A methionine set in a proline-rich loop marks this site on a cytochrome C from Bacteroidota. Around it lie short helical segments and a second loop that carries a lysine, a leucine and a valine. The binder is an 80-residue minibinder that meets this surface with its second and third helices.

Target sequence: MKKILVTLLFIGGISSLSHAQTRIPPNVQKLLQKNTCLACHNADKKLVGPAYKEVMQKKKYKPEQIVELIYKPNPKNWPGYPPMAPMAQVPKNEALIIAKWIASLK

Starting binder sequence: NIVTRIIKYIFKNIQIAKKNPKTARIAIIKAVKAIVKARILLNKKKENGEVSEEEAEKLEDALDAATLELTTTTQTVFHD

All structures and binding effects here are model predictions, and experiments could show something different.

At the start, binder helix 2 reaches from target V48 across T36 to M87, the loop methionine, and its neighbour Q89. Helix 3 runs from target Q33 past A39 to L47. Each variant is built on the working design, the best so far, and compared with it.

## Variant 1: I29T and V32T

Two helix 2 residues become threonine: I29, which rests on target V48 and P82, and V32, which rests on target T36. The modelled interface deteriorates sharply, and both changes are dropped. The binder can no longer be placed with confidence, so its new contacts are unknown. Hydroxyl groups probably pay a desolvation cost at these nonpolar contacts, though neither change can be blamed individually.

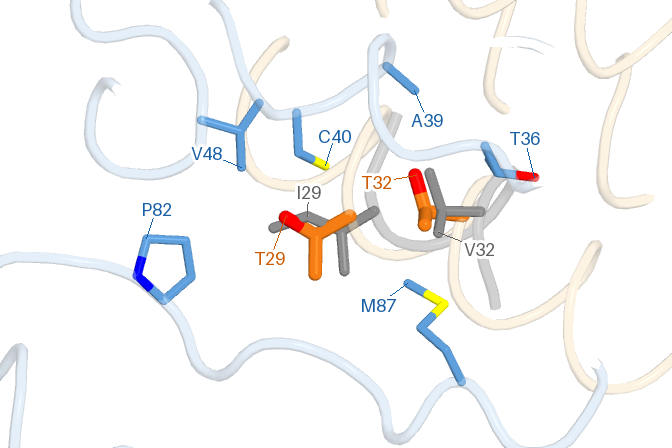
Binder changes I29T and V32T near target T36, V48, P82 and M87, with old side chains gray, new ones orange and target residues blue. These views use one predicted model apiece and draw its polar contacts as dashes; the text follows the consensus of the predictions, so the two can differ.

## Variant 2: I29V and D80N

I29V trims the side chain against target V48 and P82, while D80N neutralizes a terminal loop side chain that grazes target K45. The prediction is essentially unchanged, and the starting design stays. V29 keeps P82 but loses V48, and N80 forms a backbone hydrogen bond with K45. The two effects may cancel, or both may be small.

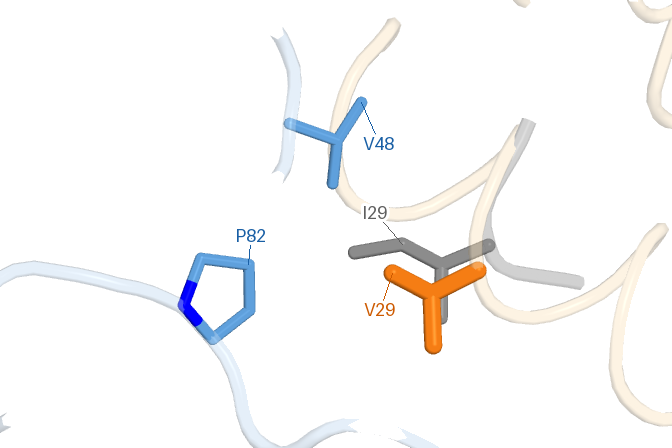
Binder change I29V beside target V48 and P82.

## Variant 3: I26Y and T67I

I26, in helix 2, has no lasting contact with the target. T67, in helix 3, leans on target T36 and makes a backbone hydrogen bond with target Q33. With tyrosine and isoleucine in their places, the variant comes out ahead in the prediction and becomes the working design.

I67 packs against both Q33 and T36 without the hydrogen bond, and binder V32 now also reaches target M87. Y26 finds no steady partner. Added nonpolar packing at position 67 is the likelier cause, although the two changes are not separated.

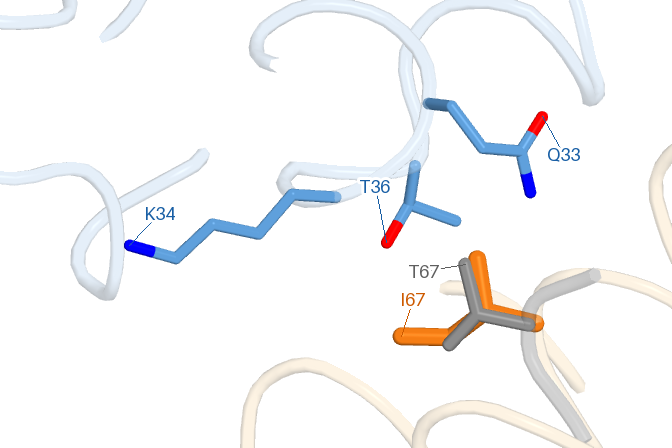
Binder change T67I among target Q33, K34 and T36.

## Variant 4: V32A

Alanine replaces V32, which now lies against target T36 and M87 from the middle of helix 2. The change is computed to be unfavorable and is not kept. A32 only brushes T36 and loses M87. The methyl groups of valine appear to supply the reach needed to bridge these two parts of the target.

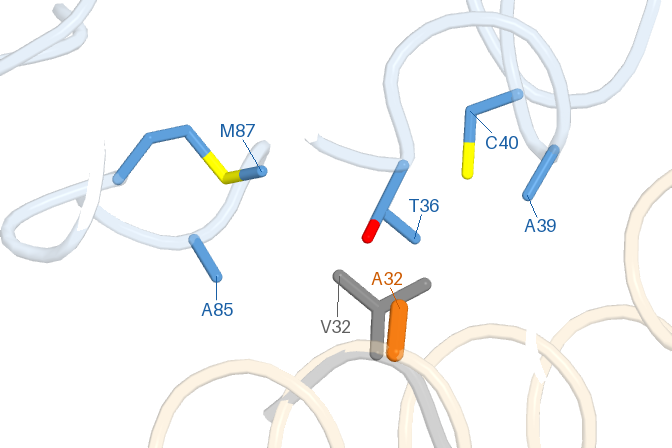
Binder change V32A with target T36, C40 and M87.

## Variant 5: V36A and I67V

Both changes remove carbon: V36A from a helix 2 contact with target M87 and Q89, and I67V from a helix 3 contact with target Q33 and T36. The calculation disfavors the pair, so the working design stands. V67 retains both partners, but A36 has only a faint contact with Q89, and binder I35 comes away from T36. Lost cover over M87 is a plausible cause, though the smaller residue at 67 may contribute.

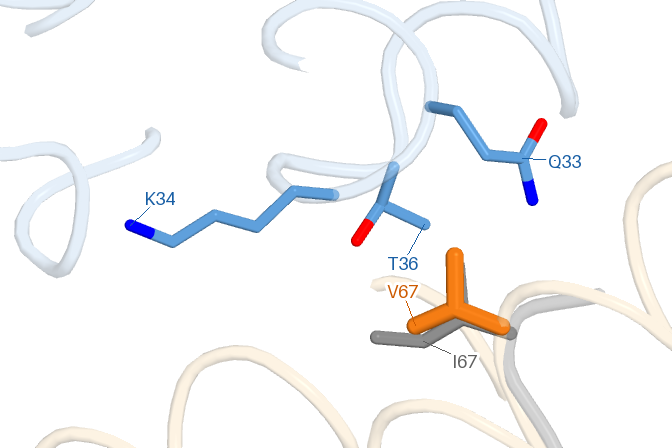
Binder change I67V next to target Q33, K34 and T36.

## Variant 6: H79L

At the end of helix 3, leucine takes the place of H79, which scarcely reaches target K45. The modelled interface improves, and H79L joins I26Y and T67I in the working design. L79 settles against both K45 and L47 of the target. Lysine has a long hydrocarbon stem beneath its charge, and this probably combines with L47 to form a nonpolar patch that suits leucine better than histidine.

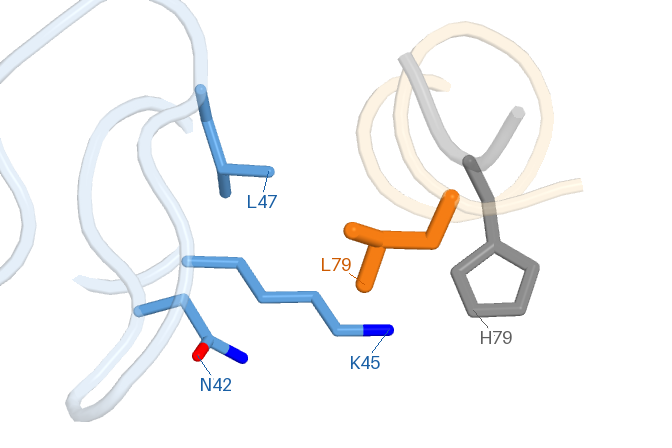
Binder change H79L near target N42, K45 and L47.

## Variant 7: I29N

I29N puts an amide where helix 2 meets target V48 and P82. The predicted effect is strongly negative, and isoleucine stays. N29 makes only glancing contacts with target C40, V48, P82 and P83. Valine and proline side chains offer an amide no hydrogen bonds in exchange for the water it sheds, so this single change supports the inference that position 29 should be nonpolar.

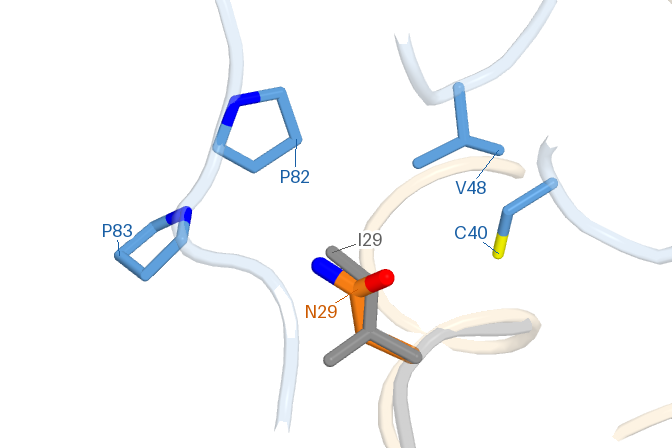
Binder change I29N amid target C40, V48, P82 and P83.

## Variant 8: T23V

T23 sits in a binder loop without a steady target partner, and valine swaps its hydroxyl for a methyl group. This variant comes out behind in the prediction and is set aside. V23 has no steady partner either, so the contacts do not explain the result.

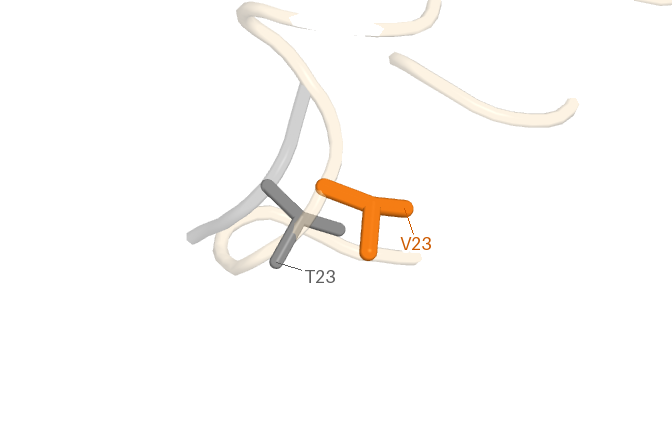
Binder change T23V, with no target residue close enough to be drawn.

## Variant 9: V32A and F78Y

V32A again shortens the residue against target T36 and M87, while F78Y adds a hydroxyl to the helix 3 ring lying on target L47 and V48. The combination is disfavored by the calculation and discarded. Y78 keeps both partners, whereas A32 merely skims target C40. Binder R25 and I28 also lose target V48, and binder I40 loses target A88. Since V32A is unfavorable alone, it could account for the outcome, leaving the effect of tyrosine unresolved.

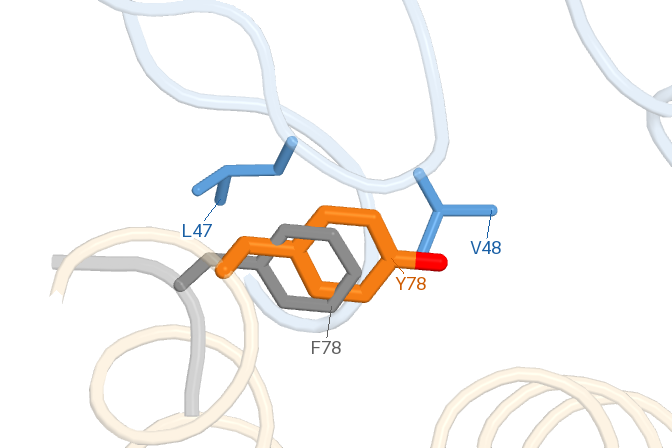
Binder change F78Y against target L47 and V48.

## Variant 10: I29V and K33E

In helix 2, I29V shortens the contact with target V48 and P82, and K33E reverses the charge of a residue resting on target A85. The modelled interface deteriorates, and neither change is adopted. V29 again holds only P82, and E33 hardly meets A85. I29V made little difference alongside D80N, which casts suspicion on K33E, although D80N may have masked a cost of valine.

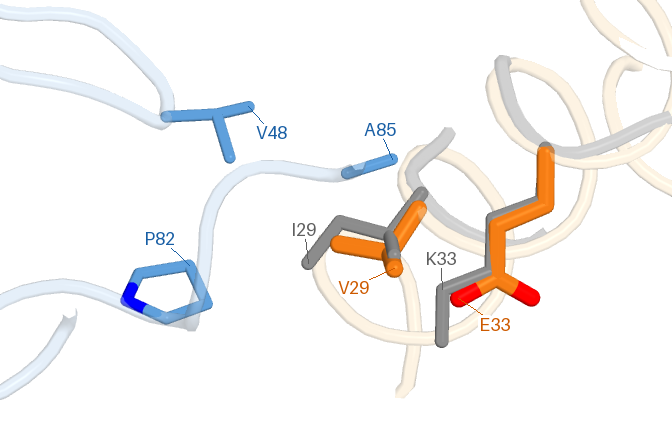
Binder changes I29V and K33E with target V48, P82 and A85.

## Variant 11: V36A and I40V

Two residues on successive turns of helix 2 shrink: V36, which touches target M87 and Q89, and I40, which touches target A88 and Q89. The variant falls far behind in the prediction and is dropped. A36 just grazes Q89, and V40 keeps Q89 but gives up A88. The shorter side chains probably leave the methionine loop poorly covered, with neither able to make up for the other.

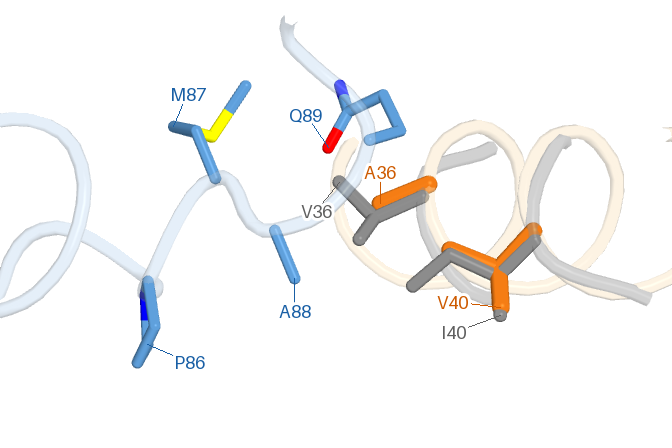
Binder changes V36A and I40V along target P86, M87, A88 and Q89.

## Variant 12: R39Y and L79D

Tyrosine replaces R39, a helix 2 neighbour of target Q89, and aspartate replaces L79, which lies on target K45 and L47. Together they are computed to be highly unfavorable, and the working design is unchanged. Y39 still meets Q89, but D79 loses L47 and is barely in reach of K45. Binder I35 also parts from target T36. A nearby opposite charge seems a poor substitute for leucine's packing, although R39Y may share the cost.

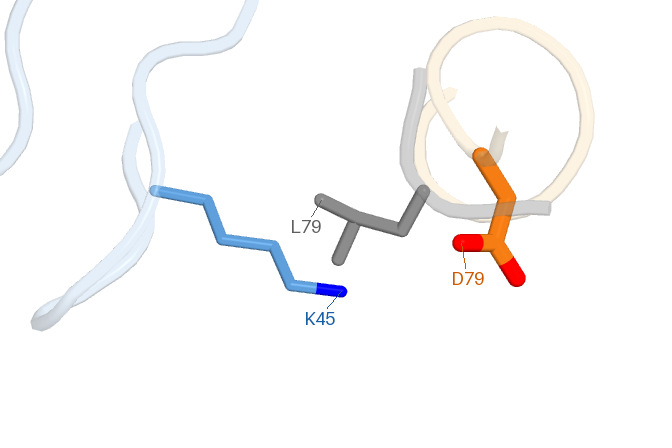
Binder change L79D near target K45, with the old binder laid onto the new pose.

## Variant 13: I28M and R39D

I28M lengthens a helix 2 residue that touches target V48, and R39D places a short acid where arginine meets target Q89. The calculation strongly disfavors this variant, and it is not carried forward.

M28 adds target A39 to its V48 contact, and D39 keeps Q89. Binder R25 gains target P82 and recovers a hydrogen bond to the target L47 backbone that the starting design had. However, binder V32 and I35 both lose target T36, and binder I67 loses target Q33. The binder may have shifted, with the losses around T36 outweighing the gains, and either change could be responsible.

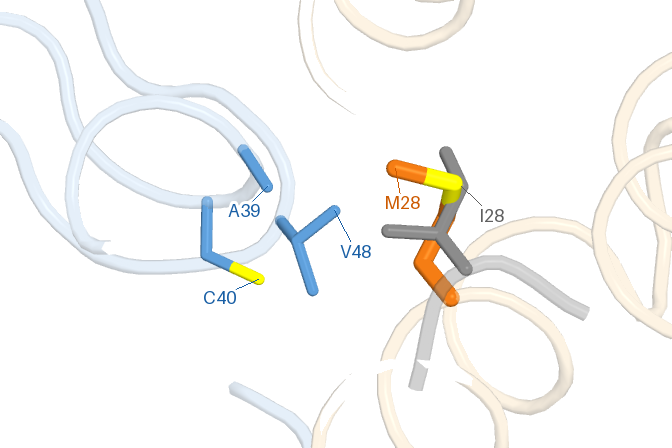
Binder change I28M beside target A39, C40 and V48.

## Variant 14: R39K and T72Q

R39K retains a long, positive side chain against target Q89, while T72Q alters a helix 3 residue with no regular target contact. The variant comes out about level in the prediction, so the working design stays. K39 holds Q89 and adds a hydrogen bond to the backbone of target K34, and Q72 remains unengaged. Lysine seems an adequate stand-in for arginine, its new bond perhaps only replacing one made to water.

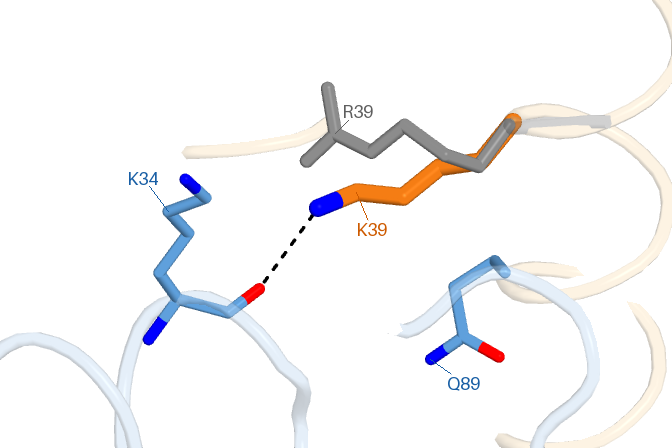
Binder change R39K with target K34 and Q89.

## Variant 15: R25N

Early in helix 2, R25 leans on target V48 and is changed to asparagine. The predicted effect is roughly neutral, and arginine is retained. N25 still contacts V48, which suggests that neither the length nor the charge of arginine is essential here.

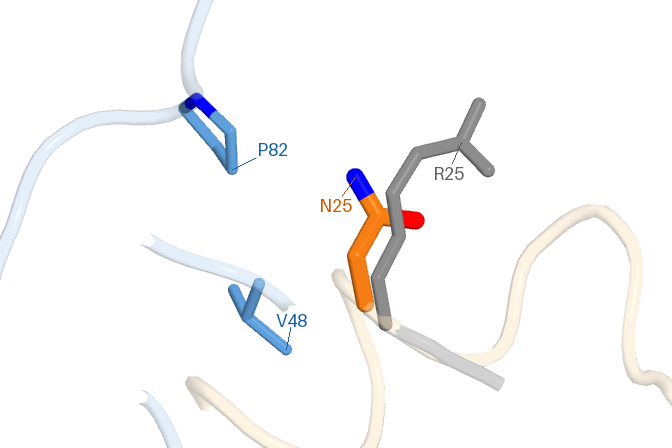
Binder change R25N near target V48 and P82.

## Variant 16: I67L

I67L moves the branch point of the helix 3 side chain that rests on target Q33 and T36. The modelled interface deteriorates, and isoleucine stays. L67 keeps both partners and adds target K34, but binder I35 loses T36. The two residues are isomers, so shape is the likely cause: leucine may disturb the way the two helices meet T36.

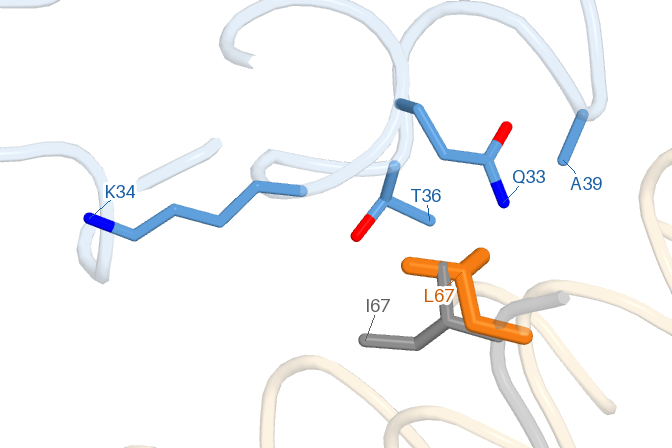
Binder change I67L among target Q33, K34, T36 and A39.

## The resulting design

The best design overall is variant 6, which carries I26Y, T67I and H79L. It comes out far ahead of the start in the prediction, and its interface is modelled with confidence.

Final binder sequence: NIVTRIIKYIFKNIQIAKKNPKTARYAIIKAVKAIVKARILLNKKKENGEVSEEEAEKLEDALDAAILELTTTTQTVFLD

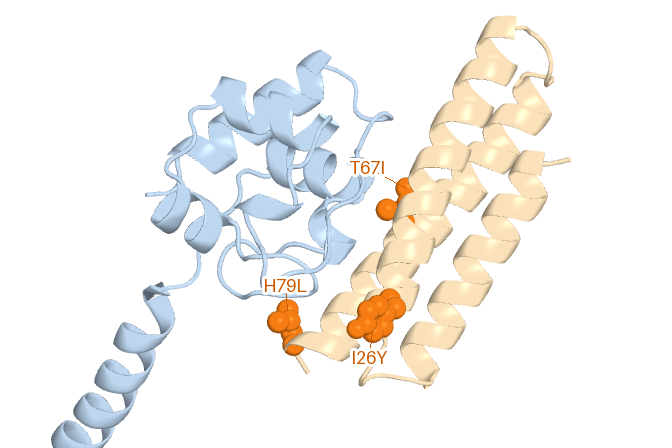
The whole final complex, with the target pale blue, the binder pale orange and the side chains that differ from the start as orange spheres.

The predictions favor a binder that covers this site with well-fitted nonpolar side chains. On helix 2, that means isoleucine at 29 against target V48 and P82, valine at 32 between target T36 and M87, and valine at 36 with isoleucine at 40 along target M87 to Q89. A long, positive residue is accommodated at 39, while position 25 tolerates a shorter, neutral one.

On helix 3, the predictions favor isoleucine over leucine at 67, against target Q33 and T36, and leucine at 79 on target K45 and L47. Binder F78 covers target L47 and V48. Binder T71 and T74 supply hydrogen bonds to target Q33 and the target A39 backbone, though no variant tests them.

The changes to avoid, by the same predictions, are polar residues at 29, alanine at 32 and shortening 36 and 40 together. Acids at 33, 39 and 79 are suspect, though each appears only with a second change, and loop residue T23 is better left as threonine than made valine. Every variant in which binder I35 is seen to leave target T36 comes out behind, so preserving the packing there appears to matter more than adding a contact elsewhere.